Student: The target is the phage gp6-like head-tail connector protein.

Target sequence: MIKVLIATSEELCKDVLRVDELVDTPLIRSAMLYAVAYLFEHREEANHHDLKETLYHLLGGLRKEVF

Starting antibody Fv: VH: QVQLVQSGAEVKKPGSSVKVSCKASGGDFDLLYIGWVRQAPGQGLEWVGSVYPLFGWTNYARKFQGRVTITADKSSNIAYMELTSLRFEDTAVYYCARLKLYFGSSGSHHFSYAMDVWGQGTTVTVSS VL: QSALTQPPSASGSPGQSVTISCTGTYNDIRYSGGVSWYQQHAGKVPKLMIFEDSKRPSGVPDRFSGSKSGNTASLTVSGLQAEDEADYYCSSYNPATLYMVFGGGTKLTVL

Predicted starting complex, target first:
């Protein structure tokens, strides 16, 4: 149960940032704390649109550019 | 419902250390984000730091960096705050509290933390 | 000196309204995830009264209200009662840095 929450949270953060590995920073820790809490309370939801949108908002300044 | 029970009062000499415990019940301890706040006599509330037990992640206020260590023992559901090199001005009541995450409404993209459950406090007196 | 500025005292008569201000930086007030307010009676532990600027936990009377404008958050206590005499602290938590800050506290006196 918790291991799945951790793995899903990590994958969502990596997807938002367009990276293969997460760097341990306060902002990324904040994103992980939020994602784990959200998934724990909304694990019965079919989609996580609100979670992903919040992660985009929080992490948007760090998102890697394709250029 | 989450409850936090702290260890008893301590009297310490300058230069020594104190370790305050905070036992949690009624929740999933790994997911309880635990914060520490102190209050010197006649003074306001002051942030000390936090621990997230699942990852063992800590964050310390700059004032306490290098003197404070906050830990969590997942097997006993106890968080600890240890403060070293005690000074007279460290005399205070030390509280642990849960940092509850409040999700924003759909589309808001905001969230906040607030301390909704508090321990009873532990008085630490630093005296010669 | 706290990161958030509150008046050291406030007062009002029973039945009146009183407003306590909490001023800080853009990052502490506007950019943060929300301002919280705590009530502390003498010798007691703090109690959460407001979170997310204006929301009340279950069991907190609706005469306690919060608002935010610019870099100032406000706690308003309407229909003032003797039991409202306490210290009040504002707080904010910055999710980007994981730091919490408190105001210096306001002693509310009911005349």
């Amino acid at each position: 149960m918790i291991k799945v929450l951790i793995a899903t949270s990590e994958e969502l953060c990596k997807d938002v940032l367009r990276v293969d590995e997460l760097v341990d920073t306060p902002l990324i820790r904040s994103a992980m704390l939020y994602a784990v809490a959200y998934l724990f309370e909304h694990r019965e939801e079919a989609n996580h649109h609100d979670l992903k949108e919040t992660l985009y908002h929080l992490l948007g300044g760090l998102r890697k550019e394709v250029f | 419902q989450v409850q936090l029970v702290q260890s008893g009062a301590e009297v310490k000499k300058p230069g020594s250390s104190v370790k305050v415990s905070c036992k949690a019940s009624g929740g999933d301890f790994d997911l309880l984000y635990i914060g520490w706040v102190r209050q010197a006599p006649g003074q306001g509330l002051e942030w000390v730091g936090s621990v997230y037990p699942l990852f063992g992640w800590t964050n310390y206020a700059r004032k306490f960096q290098g003197r404070v260590t906050i830990t969590a023992d997942k097997s006993s559901n106890i968080a600890y705050m240890e403060l070293t090199s005690l000074r007279f001005e460290d005399t205070a009541v030390y509280y642990c509290a849960r940092l509850k995450l409040y999700f924003g409404s759909s589309g808001s993209h905001h969230f906040s933390y607030a301390m909704d459950v508090w321990g009873q406090g532990t008085t630490v007196t630093v005296s010669s | 000196q706290s990161a958030l500025t509150q008046p050291p005292s406030a007062s009002g008569s029973p039945g009146q309204s009183v407003t306590i201000s909490c001023t800080g930086t853009y990052n502490d007030i506007r950019y943060s995830g929300g301002v919280s307010w705590y009530q502390q009676h003498a010798g007691k532990v703090p109690k959460l009264m407001i979170f997310e600027d204006s929301k009340r936990p279950s069991g907190v009377p609706d005469r306690f209200s919060g608002s935010k404008s610019g870099n100032t958050a406000s706690l308003t206590v309407s229909g003032l009662q003797a039991e409202d005499e306490a210290d009040y602290y504002c707080s904010s938590y910055n999710p980007a840095t994981l730091y919490m800050v408190f105001g210096g506290g306001t002693k509310l006196t009911v005349l």

Tutor: Every structure and outcome we discuss is computed, and none rests on a binding measurement.

Student: Numbering each chain sequentially, with H: for heavy, L: for light and no prefix for the target, what do H:F55→I, H:L101→I and H:Y113→D do?

Tutor: This variant comes out behind the start in the prediction. H:F55 lies against I6, M32 and V36, whereas isoleucine reaches only L33. H:I101 adds A37 to its Y34 contact, and aspartate loses H:Y113's light touch on L33 and Y34. A new salt bridge from H:K100 to E41 and new hydrogen bonds apparently cannot compensate, so the start stays.

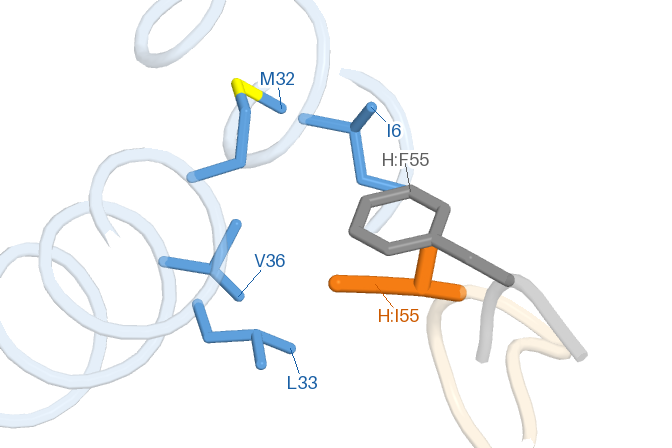
H:F55→I beside I6, M32, L33 and V36, with the old side chain gray, the new one orange and target residues blue. Only one of the repeated predictions is pictured each time, with dashes for its possible hydrogen bonds; the description keeps to bonds found in a majority of the models.

Student: What about H:G56→D with H:G104→P?

Tutor: The pair is expected to help, and becomes the best design so far. Neither glycine has a steady contact, nor does the aspartate, but the proline rests on Y34. It may also stiffen CDR-H3, though the substitutions cannot be credited separately.

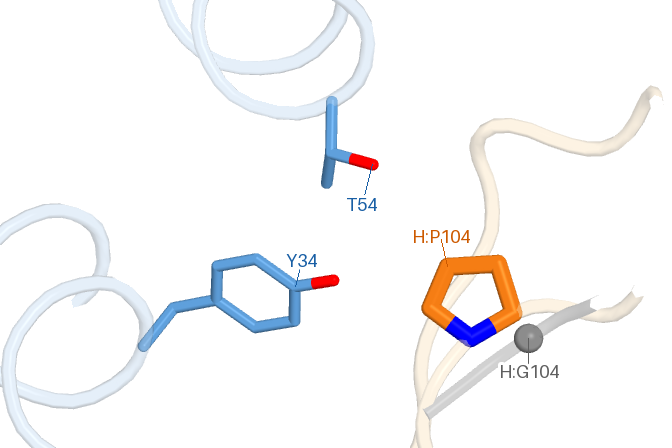
H:G104→P with Y34 and T54.

Student: And H:Y33→L with H:Y52→W on that design?

Tutor: Predicted affinity is about unchanged, and neither is kept. Both tyrosines touch L33. Tryptophan extends to M32 and V36 while leucine loses contact, so gain and loss may cancel.

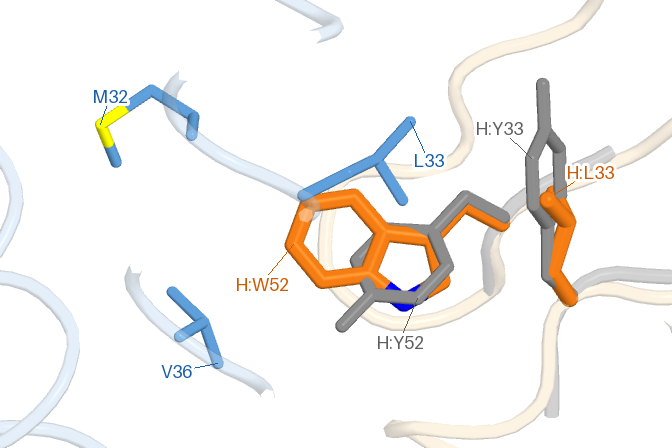
H:Y52→W and H:Y33→L near M32, L33 and V36.

Student: How do H:H109→L and H:Y113→N fare?

Tutor: They are expected to reduce affinity and are dropped. The histidine sits against H57, which leucine only grazes, and asparagine loses the tyrosine's faint contacts. Rings may suit these CDR-H3 positions better.

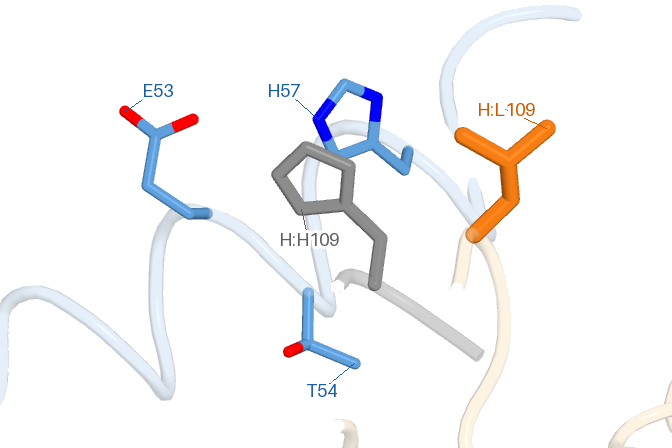
H:H109→L with E53, T54 and H57.

Student: Suppose H:F103→P accompanies H:H109→Y?

Tutor: That variant falls far behind in the prediction. H:F103 spans Y34, A37, Y38, E41 and H42, and proline retains only Y34. H:Y109 leaves H57, and H:P104 shifts from Y34 to L58. Losing the broad aromatic contact is a likely cause.

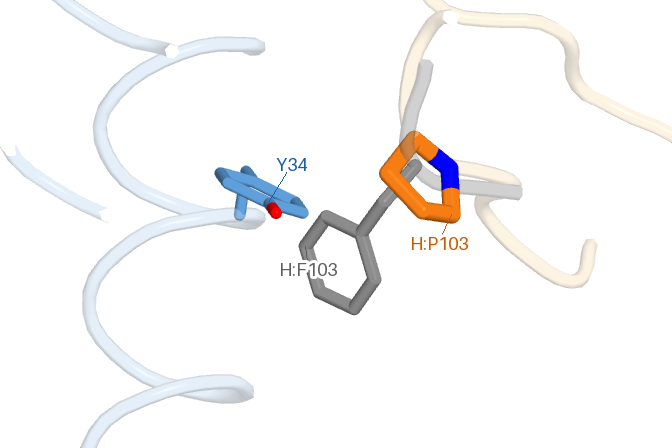
H:F103→P near Y34, with the old binder laid onto the new pose.

Student: What happens with H:D28→I and L:S32→Y?

Tutor: They are expected to enhance affinity, and both carry forward. In CDR-H1, aspartate only brushes I2, while isoleucine settles against F40, a natural partner for a nonpolar side chain. Neither serine nor tyrosine at L:32 holds a target contact, so that position's share is unclear.

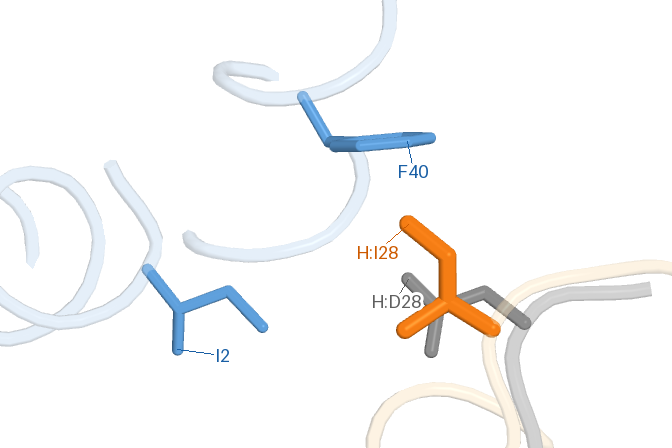
H:D28→I with I2 and F40.

Student: And H:Y52→Q plus H:Y113→I?

Tutor: In the prediction they come out behind the best design so far. Glutamine still meets L33, but isoleucine loses H:Y113's slight contacts. H:H109 also leaves E53 and H:F111 leaves T54, suggesting that H:Y113 may help position CDR-H3.

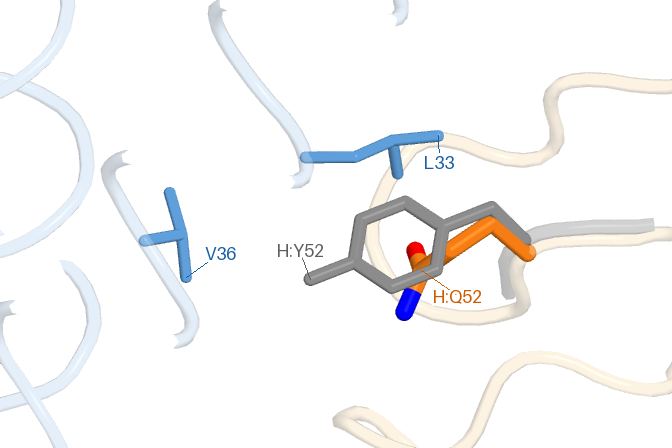
H:Y52→Q beside L33 and V36.

Student: What of H:L31→K with H:H109→Y?

Tutor: This combination is expected to hurt. Lysine keeps F40 and adds I2, while tyrosine keeps E53 and H57 and adds T54. The contacts alone do not explain the loss, though placing a charge among nonpolar residues may be costly.

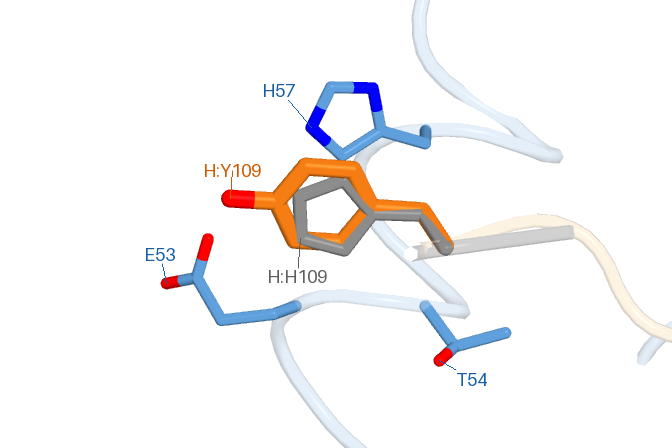
H:H109→Y with E53, T54 and H57.

Student: How about H:H110→L and L:P95→E?

Tutor: Expected affinity is greatly reduced. L:P95 touches L58 and hydrogen-bonds to S30 through its backbone; glutamate loses both and merely skims P26 and L27. Leucine gives up H:H110's contact with H57, and H:F103 slips off A37 and E41. A carboxylate probably sits poorly beside L58.

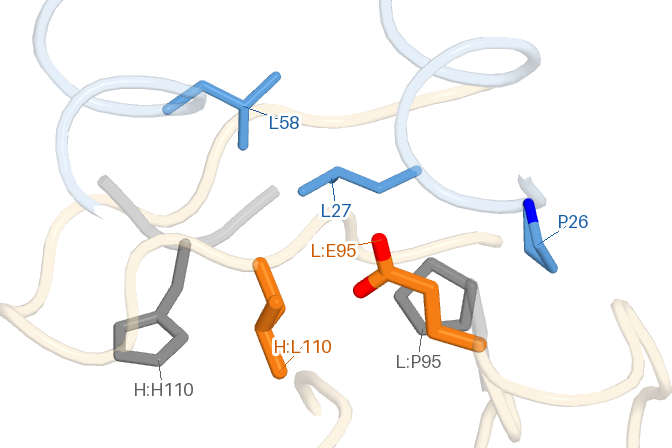
L:P95→E and H:H110→L near P26, L27 and L58, with the old binder laid onto the new pose.

Student: What follows from H:F55→P and H:F111→L?

Tutor: The prediction puts them behind. Proline loses M32 and V36 and hardly reaches I6, while leucine holds Y34 and L58 but loses T54. Smaller side chains seem to cover these patches less well.

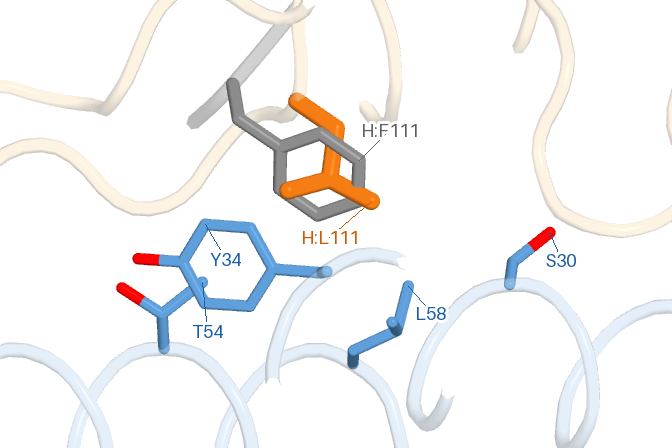
H:F111→L with S30, Y34, T54 and L58.

Student: And H:H109→Y alongside L:L98→D?

Tutor: They are expected to hurt badly. No reliable pose emerges, so the new contacts are unknown. L:L98 normally lies along P26, R29 and S30, and a short, charged aspartate may be a poor replacement for that nonpolar cover.

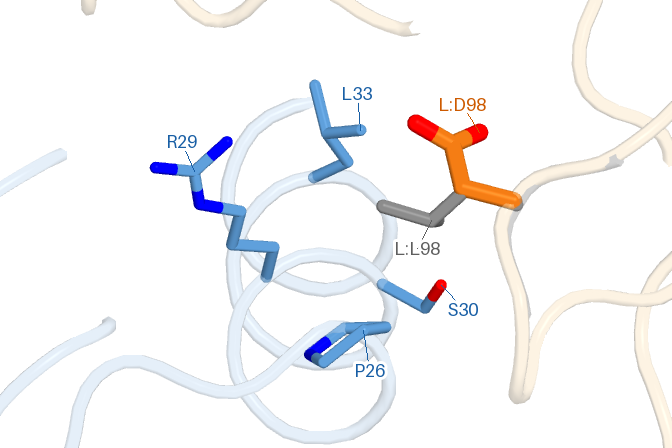
L:L98→D with P26, R29, S30 and L33.

Student: What about H:Y33→W, H:T58→L and L:L98→Q together?

Tutor: This variant comes out far behind in the prediction, again without a trustworthy pose. Beforehand, H:Y33 touches L33, the H:T58 backbone hydrogen-bonds to R29, and L:L98 lies alongside. A polar residue at L:98 is shared with the previous variant, which is suggestive but does not isolate it.

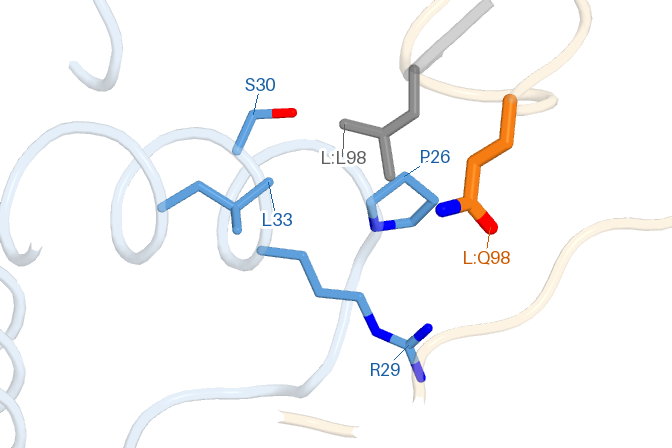
L:L98→Q with P26, R29, S30 and L33.

Student: Where do H:I28→D, H:H109→Y and L:P95→I land?

Tutor: About level in the prediction, so the best design so far stands. Aspartate loosens the F40 contact, tyrosine adds T54, and isoleucine preserves proline's S30 bond and L58 contact. L:A96 gains a backbone hydrogen bond with L27. Effects may offset, but H:Y109 looks tolerable, casting suspicion on its earlier partners.

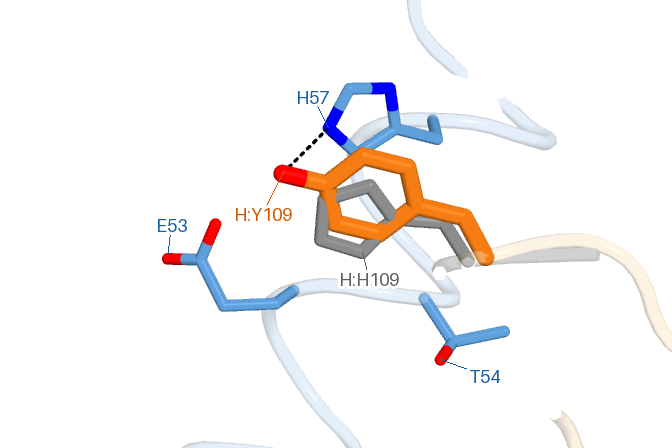
H:H109→Y beside E53, T54 and H57.

Student: What do H:L31→N and H:W57→F do?

Tutor: They are expected to reduce affinity. Leucine leans on F40, whereas asparagine only grazes it and V36. Phenylalanine keeps tryptophan's contact with R29 but loses M32. Both remove nonpolar contact, and either could be responsible.

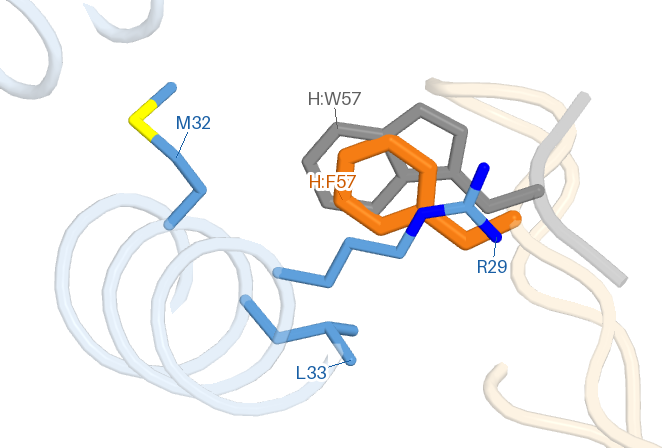
H:W57→F with R29, M32 and L33.

Student: And H:W57→K with H:F111→W?

Tutor: Far behind in the prediction, with no dependable placement on the target. Lysine would bring positive charge near R29, and tryptophan might crowd phenylalanine's place among Y34, T54 and L58. Both are inferences from the old contacts.

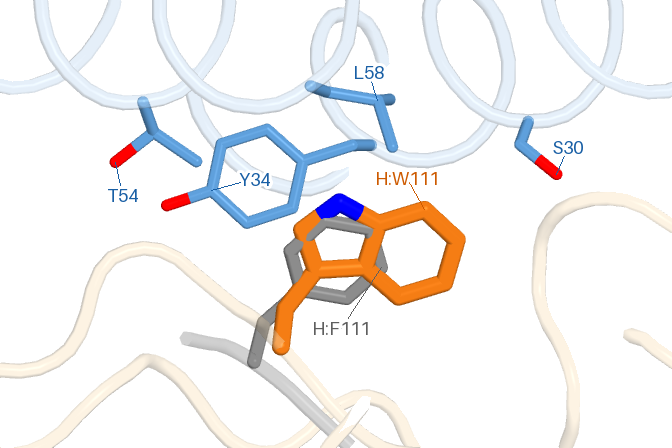
H:F111→W near S30, Y34, T54 and L58, with the variant laid onto the earlier design's pose.

Student: How do H:F103→I, H:F111→P and H:Y113→R compare?

Tutor: They are expected to hurt severely. Isoleucine keeps Y34 and Y38 but loses A37, E41 and H42. Proline loses L58, and arginine only brushes L33. The result fits a need for aromatic rings around Y34, although proline could also distort the loop.

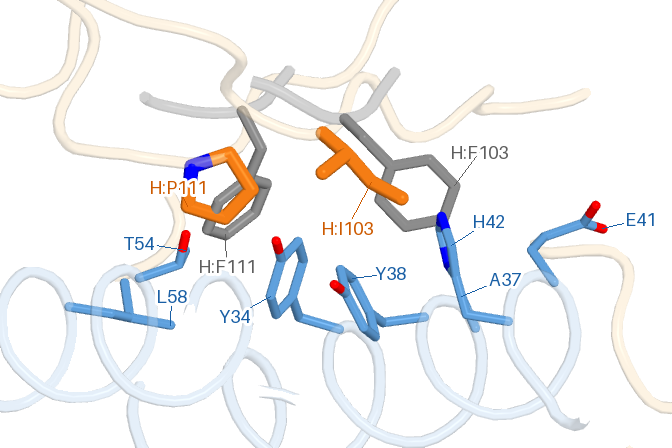
H:F103→I and H:F111→P with Y34, A37, Y38, E41, H42, T54 and L58.

Student: What about H:W57→E and H:L101→M?

Tutor: A large reduction in affinity is expected, and the pose is too uncertain to read. Glutamate might pair with R29, but could hardly replace tryptophan's broad face over R29 and M32. Methionine's effect where leucine meets Y34 cannot be separated out.

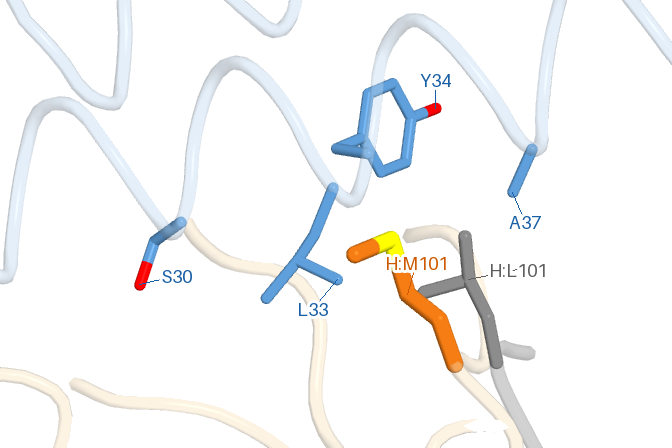
H:L101→M near S30, L33, Y34 and A37, with the variant laid onto the earlier design's pose.

Student: And H:L101→V, L:P95→L and L:M100→W?

Tutor: This variant comes out ahead in the prediction and is kept. Valine still touches Y34, leucine retains the S30 backbone bond and L58 contact, and L:100 has no steady contact before or after. Elsewhere, H:W57 regains L33 and H:H109 hydrogen-bonds to H57. The benefit may therefore be indirect, and no single substitution can claim it.

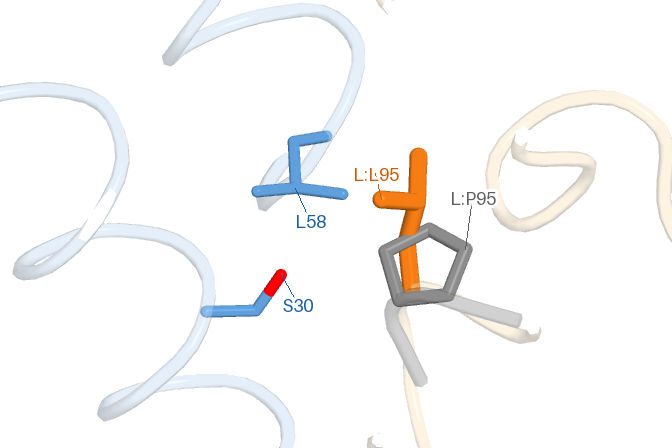
L:P95→L with S30 and L58.

Student: Which design is best overall?

Tutor: That one, which comes out far ahead of the start in the prediction and has a confidently modelled interface. It carries H:D28→I, H:G56→D, H:L101→V, H:G104→P, L:S32→Y, L:P95→L and L:M100→W.

Final sequence: VH: QVQLVQSGAEVKKPGSSVKVSCKASGGIFDLLYIGWVRQAPGQGLEWVGSVYPLFDWTNYARKFQGRVTITADKSSNIAYMELTSLRFEDTAVYYCARLKVYFPSSGSHHFSYAMDVWGQGTTVTVSS VL: QSALTQPPSASGSPGQSVTISCTGTYNDIRYYGGVSWYQQHAGKVPKLMIFEDSKRPSGVPDRFSGSKSGNTASLTVSGLQAEDEADYYCSSYNLATLYWVFGGGTKLTVL

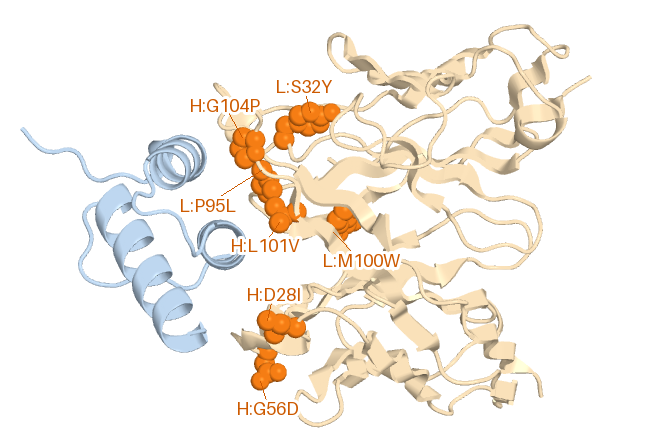
The whole final complex, with the target pale blue, the binder pale orange and side chains that differ from the start as orange spheres.

Student: What does this target want from a binder?

Tutor: The predictions favor broad nonpolar cover of its helices, though the substitutions come in groups, so each preference is inferred. Aromatic residues carry the interface: H:F103 and H:F111 around Y34, H:F55 over I6, M32 and V36, and H:W57 across R29, M32 and L33.

Around them, the predictions favor aliphatic side chains at H:28 and H:31 against F40, compact nonpolar ones at H:101 and H:104 against Y34, and leucine at L:98. L:95 accepts proline, isoleucine or leucine, each keeping the S30 backbone bond and L58 contact. Histidine suits H:109 beside H57, and H:Y113 seems worth retaining despite its faint contacts. The predictions argue against shrinking the central aromatics, or putting charged or polar side chains at H:31, H:57, L:95 and L:98.